A nanobody against NADH dehydrogenase 1 alpha subcomplex subunit 2

The surface covered by this nanobody comprised a helix, the edge of a neighbouring beta sheet, the loop between them and the target's N-terminal segment. The target was NADH dehydrogenase [ubiquinone] 1 alpha subcomplex subunit 2 from Echinostomatoidea, possibly a single domain of it. All structures and outcomes described here were computed, and none came from an assay.

Target sequence: MSTTMASLAKFGPKVKELRILLSPSAVSSKGTREFLTKHYATLKRENPQLKFMIREAQGTSPKVYTRYEYGKEAMISLVDNSAEEVLEKIKDLSRC

Starting nanobody: QVQLVESGGGSVQAGGSLRLSCAASGSTSSIEEMGWFRQAPGKEREGVAALFIKVGTTYYADSVKGRFTVSLDNAKNTVYLQMNSLKPEDTALYYCAAIAFVPIRPGEYELKIYWGQGTQVTVSA

Folding the sequences together gives this model.
């Protein structure tokens, strides 16, 4: 019934924004949709300072942008990743 | 926009009980999760308990599991924290929090967290 609060991915103060883009229907975004459904609240609760943006658009490939201090950005593709693979990529981003 | 107002804080002796309330107003249909954080003097704010609105799943910090219960009254848009077997280390300013999807433009959302002003809980030995 009740679940213990667990750490999923904690981002340091240098990471300012996480932006996830995906298709609402395409198969290539299925894992990204599943990842968001399962983990969005835990990620936000664990990272209240992190601006967390989600954009759904037909025809877009799934990807995550990370914005750092001084306007630096990085992008990682999430095409055809499972929810677990997306989670691992997000964890890797949090370690940077 | 979501506004949160906490109440129910106070002073009790160790072993006692308190019930906190947090009433939500504004764009309450956008709320996905409500919960409680606390901050003791000189410490970082930490999560205490949370409830996912749609499915009713509850989450607790290890330090409060078994003693605290979070619950929701949907009709009043109010989340409660029942705190039993209170210990001096539970002394803190308790904050209500709500996590919501906020539309920025069609198809684009920000996942935001909203905070109450806090209600003090003091547990004396």
């Amino acid at each position: 019934m009740s679940t213990t609060m667990a750490s999923l991915a904690k981002f340091g103060p240098k990471v300012k924004e996480l932006r996830i883009l995906l298709s609402p229907s395409a198969v290539s975004s299925k894992g990204t949709r599943e990842f968001l459904t399962k983990h969005y609240a835990t990620l936000k609760r664990e990272n209240p300072q992190l601006k967390f943006m989600i954009r759904e658009a037909q025809g877009t490939s799934p990807k995550v942008y990370t914005r750092y201090e001084y306007g630096k950005e990085a992008m990682i593709s999430l095409v055809d990743n499972s929810a677990e693979e997306v989670l691992e990529k997000i964890k890797d981003l949090s370690r940077c | 926009q979501v506004q949160l107002v906490e109440s129910g804080g106070g002073s009790v002796q160790a072993g006692g009980s308190l019930r906190l309330s947090c009433a939500a107003s504004g764009s309450t249909s956008s709320i996905e999760e409500m919960g409680w954080f606390r901050q003791a003097p000189g410490k970082e704010r930490e999560g205490v308990a949370a409830l996912f609105i749609k499915v009713g799943t509850t989450y607790y910090a290890d330090s409060v599991k078994g003693r605290f219960t979070v619950s929701l009254d949907n009709a009043k848009n109010t989340v409660y924290l029942q705190m039993n077997s209170l210990k001096p280390e539970d002394t803190a300013l308790y904050y209500c929090a709500a996590i919501a999807f906020v539309p920025i433009r069609p198809g684009e959302y920000e996942l935001k967290i909203y905070w109450g002003q806090g209600t003090q809980v003091t547990v004396s030995a």

Residues are numbered sequentially along each chain, not by an antibody scheme. In the starting model, the binder's CDR3 loop ran along the target strand from Phe52 to Glu56, held by backbone hydrogen bonds. The helix presented Tyr40, Ala41, Lys44 and Arg45, while CDR2 and the adjoining framework met the target's N-terminus. Each variant was made from the best design so far and compared with it.

For p.Thr57Tyr, the prediction was a large impairment of binding. Binder Thr57, in CDR2, had only grazed target Met1, and with tyrosine the complex could not be modelled reliably. The bulky ring may have been hard to accommodate, but so faint an original contact explains little.

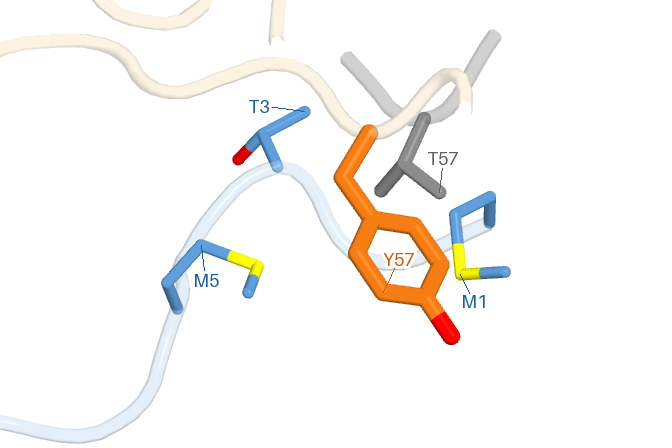
The p.Thr57Tyr site near target Met1, Thr3 and Met5, with the old side chain in gray, the new one in orange and target residues in blue. Only one of the repeated predictions is pictured each time, with dashes for its possible hydrogen bonds; some don't hold up in repeat predictions, and the text doesn't count them.

In mutant p.Gly107Ser, predicted binding was preserved. This CDR3 position kept its backbone hydrogen bond to target Glu56, and serine added contact with the same residue. Elsewhere, binder Glu32 and Phe101 lost their packing against target Tyr40, as did binder Leu111 against target Phe52. Gains and losses may have cancelled, and glycine was kept.

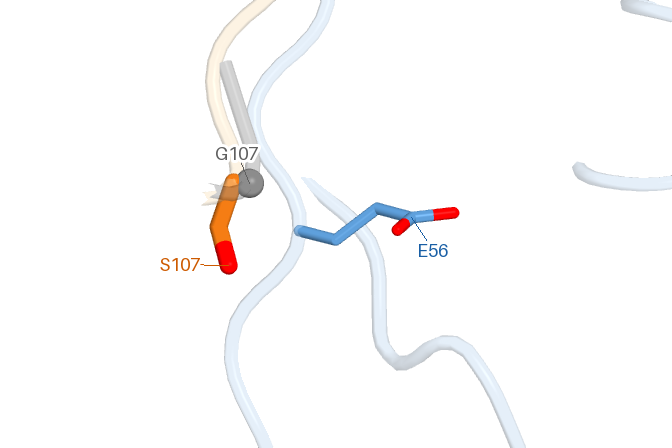
The p.Gly107Ser substitution beside target Glu56.

Carrying p.Tyr109Arg, the binder was expected to bind far worse than the best design so far. Tyr109, in CDR3, had made a backbone hydrogen bond to target Ile54, and the variant had no dependable placement. Arginine could in principle make that bond too, which suggested that the aromatic side chain mattered in another way.

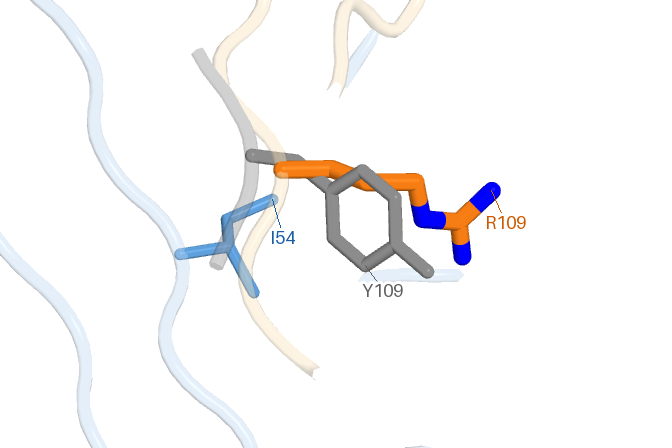
The p.Tyr109Arg variant laid onto the earlier design's pose, with target Ile54.

The computed effect of p.Phe52Tyr was a severe impairment. The binder's Phe52, in CDR2, had rested against Ala41 of the target helix, and adding a hydroxyl left the binding mode uncertain. There may have been no room for a longer side chain so close to the helix.

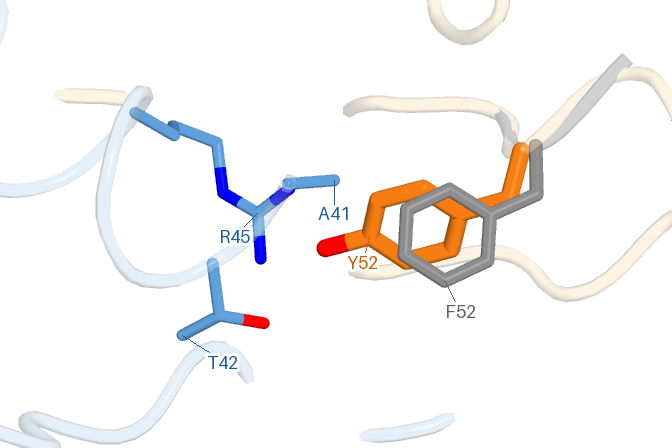
The p.Phe52Tyr variant laid onto the earlier design's pose, with target Ala41, Thr42 and Arg45.

With p.Tyr109Phe, modelled binding was about the same. The backbone bond to target Ile54 remained, and binder framework residue Trp115 gained contact with target Pro48. Set beside the arginine result, this suggested that the ring was useful and its hydroxyl dispensable. Tyrosine stayed.

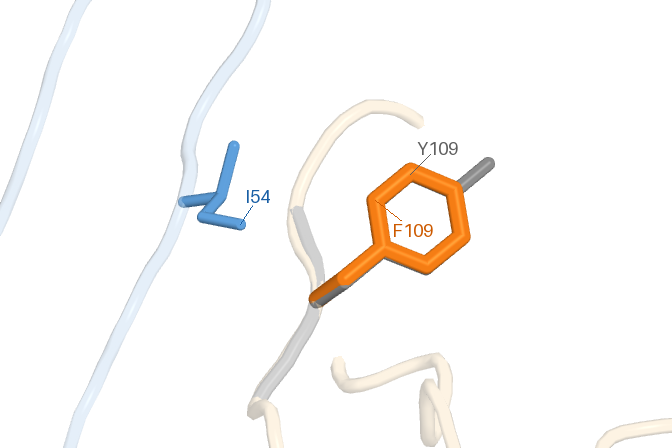
The p.Tyr109Phe substitution beside target Ile54.

The binder bearing p.Gly107Tyr was predicted to bind much more weakly. Where glycine had bonded to the backbone of target Glu56, tyrosine gave no credible arrangement of the complex. Since serine had been tolerated, the likely problem was fitting a large ring at this end of the paired strands.

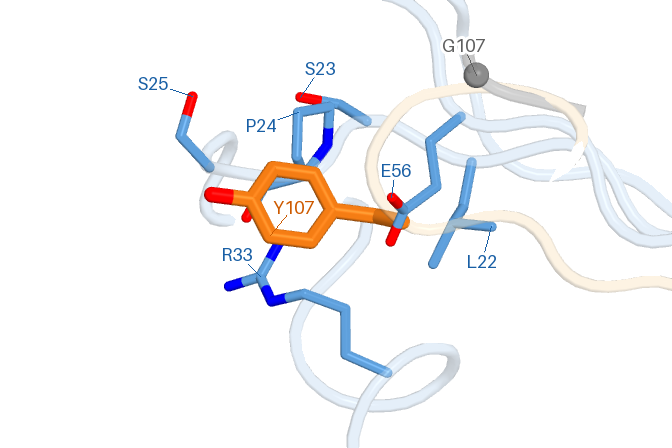
The p.Gly107Tyr variant laid onto the earlier design's pose, with target residues including Pro24, Arg33 and Glu56.

For p.Gly107Asp, the prediction was a large impairment. This complex could not be placed with confidence either. Aspartate is much smaller than tyrosine, but it would bring a negative charge next to target Glu56. Position 107 appeared to need a residue both small and uncharged.

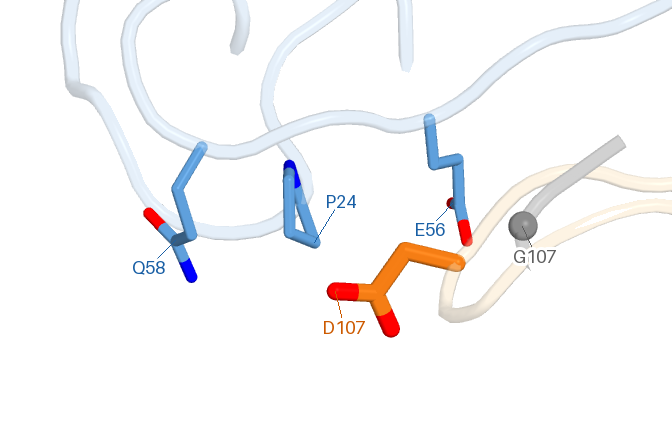
The p.Gly107Asp variant laid onto the earlier design's pose, with target Pro24, Glu56 and Gln58.

In mutant p.Leu111Met, predicted binding was greatly diminished. Leu111, in CDR3, had nestled among target Tyr40, Lys44 and Phe52 while bonding to the backbone of Phe52. Methionine yielded no trustworthy model. It is also hydrophobic, so its longer, unbranched shape may have been the poor match for this site between helix and strand.

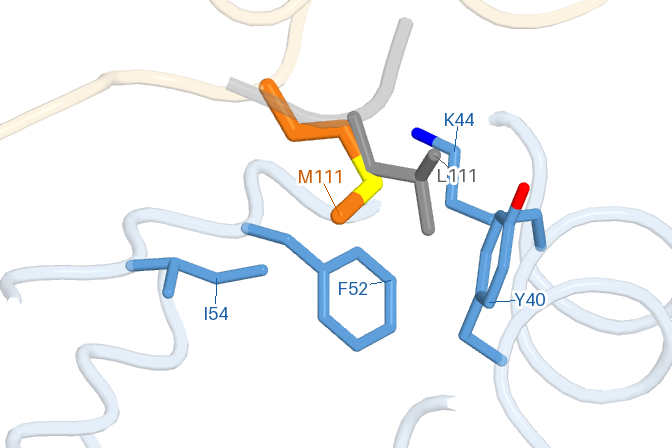
The p.Leu111Met substitution among target Tyr40, Lys44, Phe52 and Ile54.

Carrying p.Tyr59Asn, the binder was expected to bind like the best design so far. Tyr59, in CDR2, had lain against target Thr3, whereas asparagine hydrogen-bonded to Thr3 and touched Met5. A polar contact apparently compensated for the lost ring, but without a net gain the substitution was not adopted.

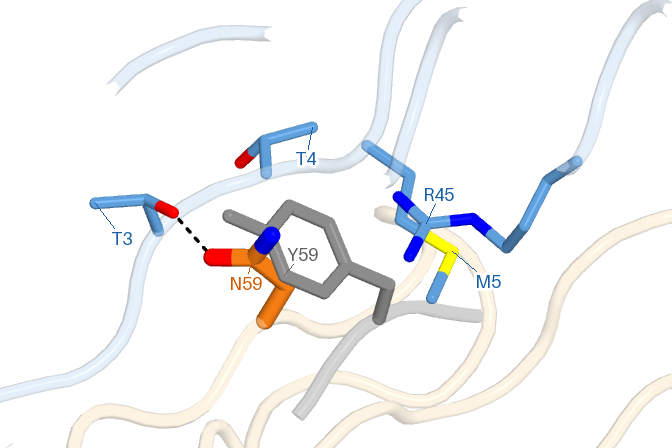
The p.Tyr59Asn substitution with target Thr3, Thr4, Met5 and Arg45.

The computed effect of p.Thr58Leu was an impairment. Thr58, in CDR2, had shared a backbone hydrogen bond with target Thr3, but leucine merely brushed Met1, Ser2 and Thr3. Binder Glu108 also lost contact with target Arg55. Threonine favors extended backbones and may have supported the local pairing better.

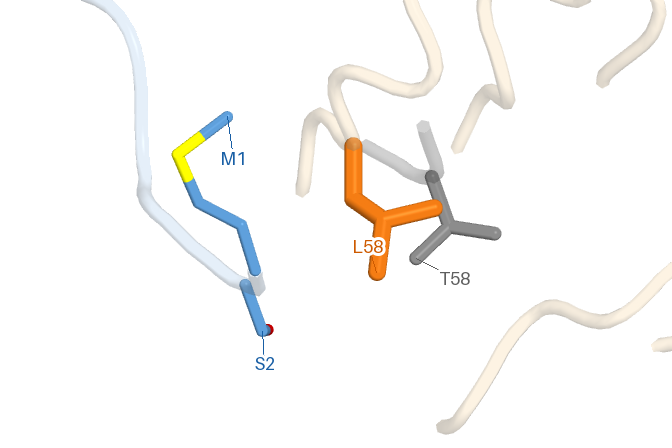
The p.Thr58Leu substitution near target Met1 and Ser2.

With p.Leu111Val, modelled binding was enhanced, and this variant became the best design so far. Valine kept the contacts with target Tyr40, Lys44 and Phe52, including the backbone bond, so the contacts alone did not explain the gain. A compact, beta-branched residue suits a strand and may have fitted more easily than leucine or the longer methionine.

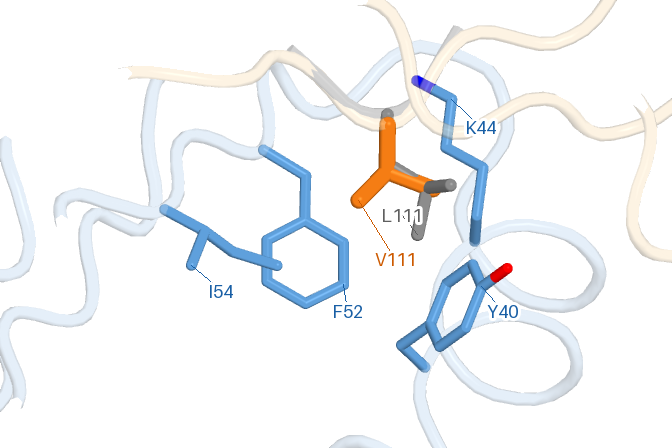
The p.Leu111Val substitution among target Tyr40, Lys44, Phe52 and Ile54.

The binder bearing p.Phe52Asn was predicted to bind better, and the substitution was carried forward alongside Val111. Asparagine gave up the contact with target Ala41 and formed no lasting replacement. Binder Tyr59 gained contact with target Met5, while binder Asp62 lost its hydrogen bond to target Thr4. Together with the tyrosine result, this pointed to relief of crowding beside the helix.

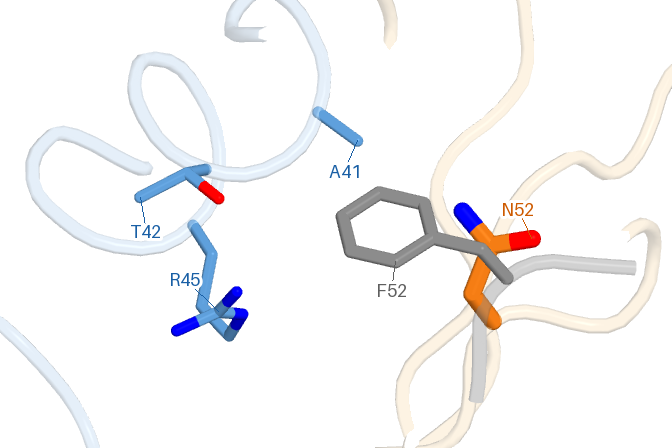
The p.Phe52Asn substitution near target Ala41, Thr42 and Arg45.

For p.Ile113Tyr, the prediction was an impairment. Ile113, in CDR3, had sat against target Lys44 and Pro48, and tyrosine reached Arg45 as well. Binder Ile104 gained contact with target Met53, but binder Ala50 and Ile99 lost Arg45, and binder Phe101 lost target Ile54. The larger ring seemed to make its new contact at the expense of other packing.

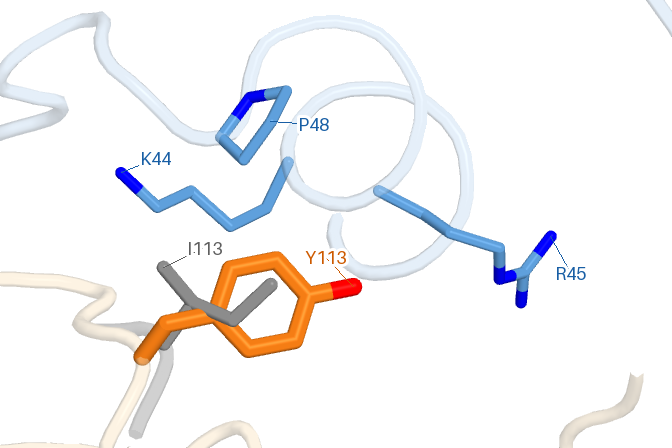
The p.Ile113Tyr substitution with target Lys44, Arg45 and Pro48.

In mutant p.Tyr109Arg, now built on the design with Asn52 and Val111, predicted binding was sharply diminished. This time the model retained the backbone bond to target Ile54, so the contacts did not account for the loss. The ring may help shape CDR3, or an added positive charge may be unwelcome near this largely basic surface.

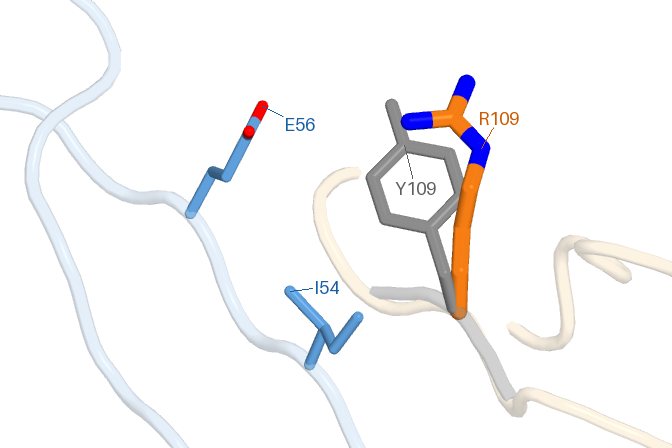
The p.Tyr109Arg substitution with target Ile54 and Glu56.

Carrying p.Ile113Ser, the binder was expected to bind worse than the best design so far. Serine scarcely reached target Lys44 and Pro48, and binder Tyr60 lost contact with target Ser2. With both a larger and a smaller residue faring worse, isoleucine seemed well sized to cover the proline ring and the hydrocarbon stem of the lysine.

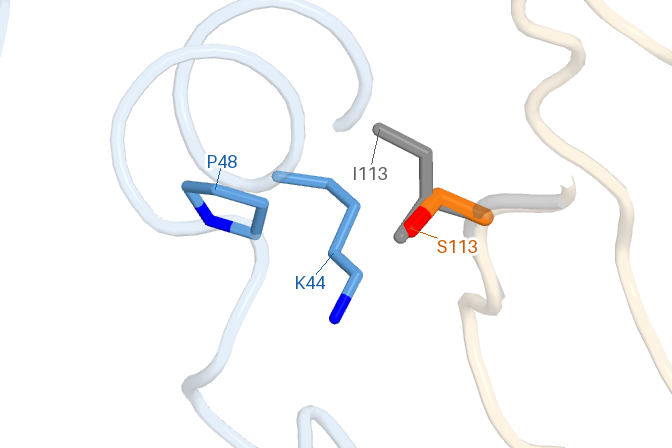
The p.Ile113Ser substitution beside target Lys44 and Pro48.

The computed effect of p.Phe101Leu was an improvement, and it joined the best design so far. Phe101, in CDR3, had touched target Tyr40 and Ile54, while leucine touched only Tyr40. Binder Tyr59 gained contact with target Arg45, and binder Tyr60 lost target Ser2. The smaller hydrophobic side chain may have let the binder settle more comfortably against the helix.

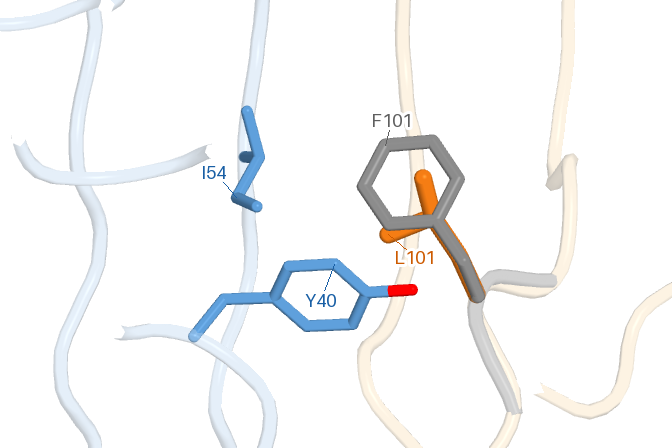
The p.Phe101Leu substitution with target Tyr40 and Ile54.

With p.Glu33Asn, modelled binding was greatly diminished. Glu33, in CDR1, had lain against target Ala41 and Arg45 and formed a salt bridge with the arginine. Asparagine kept the Ala41 contact but offered Arg45 only a neutral hydrogen bond. Binder Glu32 also lost its hydrogen bond to target Tyr40, and binder Tyr59 lost Arg45. The charge, and perhaps the reach, of glutamate appeared important.

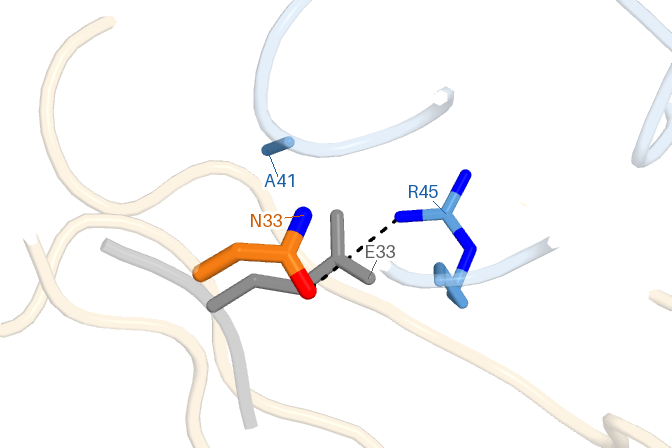
The p.Glu33Asn substitution with target Ala41 and Arg45.

The binder bearing p.Val111Leu, which restored the starting residue, was predicted to bind worse. By now valine was touching target Ile54 as well as Tyr40, Lys44 and Phe52. Leucine kept the backbone bond but lost Ile54, and binder Leu101 lost target Tyr40. The preference for valine thus held in the altered design, plausibly because it left room for its neighbours.

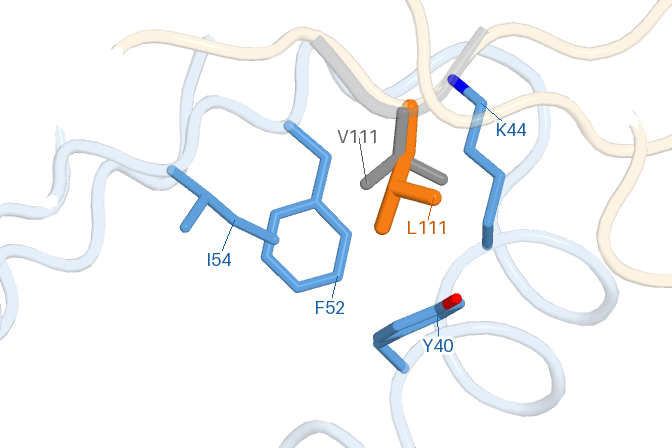
The p.Val111Leu substitution among target Tyr40, Lys44, Phe52 and Ile54.

For p.Glu33Leu, the prediction was a large impairment. Leucine could offer target Arg45 neither a salt bridge nor a side-chain hydrogen bond, and no reliable complex emerged. As both polar and hydrophobic neutral replacements had fared badly, the negative charge was the likeliest requirement.

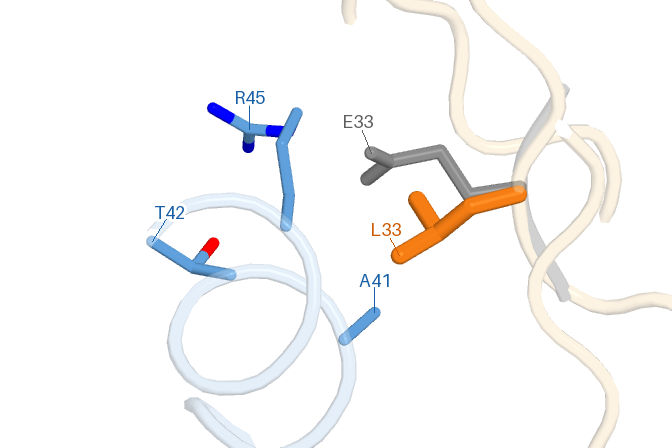
The p.Glu33Leu variant laid onto the earlier design's pose, with target Ala41, Thr42 and Arg45.

The best design overall was p.Phe52Asn/p.Phe101Leu/p.Leu111Val. It was predicted to bind far better than the starting nanobody, and its interface was modelled with confidence.

Final nanobody: QVQLVESGGGSVQAGGSLRLSCAASGSTSSIEEMGWFRQAPGKEREGVAALNIKVGTTYYADSVKGRFTVSLDNAKNTVYLQMNSLKPEDTALYYCAAIALVPIRPGEYEVKIYWGQGTQVTVSA

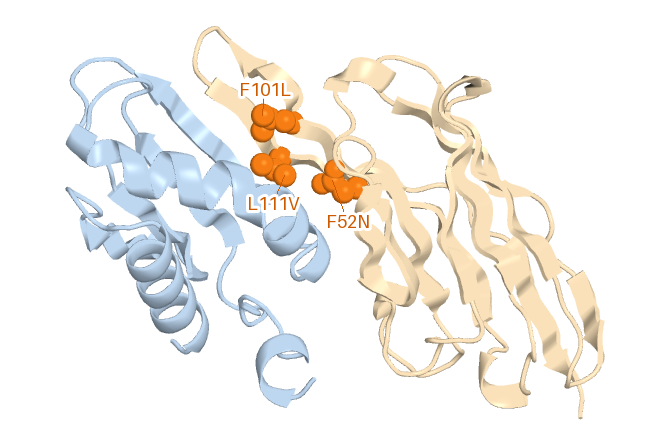
The whole final complex, with the target in pale blue, the binder in pale orange and the side chains that differ from the start as orange spheres.

The predictions favored a binder that paired CDR3 with the target's strand while fitting closely against its helix. Binder residues 107, 109 and 111 supplied backbone bonds to target Glu56, Ile54 and Phe52, and their side chains mattered too: glycine or serine at 107, an aromatic ring at 109 and compact valine at 111. Between them, binder Glu108 formed a salt bridge with target Arg19 and binder Glu110 lay against target Lys51 and Met53, though neither was varied.

On the helix side, the models favored glutamate at binder position 33 to pair with target Arg45, leucine at 101 against target Tyr40, and isoleucine at 113 against target Lys44 and Pro48. Binder Glu32 and Ile99, also left unvaried, added contacts with the helix. Position 52 did best with asparagine, which made no persistent contact, and the early contacts with the target's N-terminus were absent from the final interface.

The changes to avoid, by these predictions, were removing the charge at 33, placing tyrosine at 52, 57, 107 or 113, and introducing leucine at 58, aspartate at 107, arginine at 109, methionine at 111 or serine at 113. Every adopted substitution made a side chain smaller, suggesting that this target favored an uncrowded fit, provided the strand pairing, the Arg45 salt bridge and enough hydrophobic cover remained.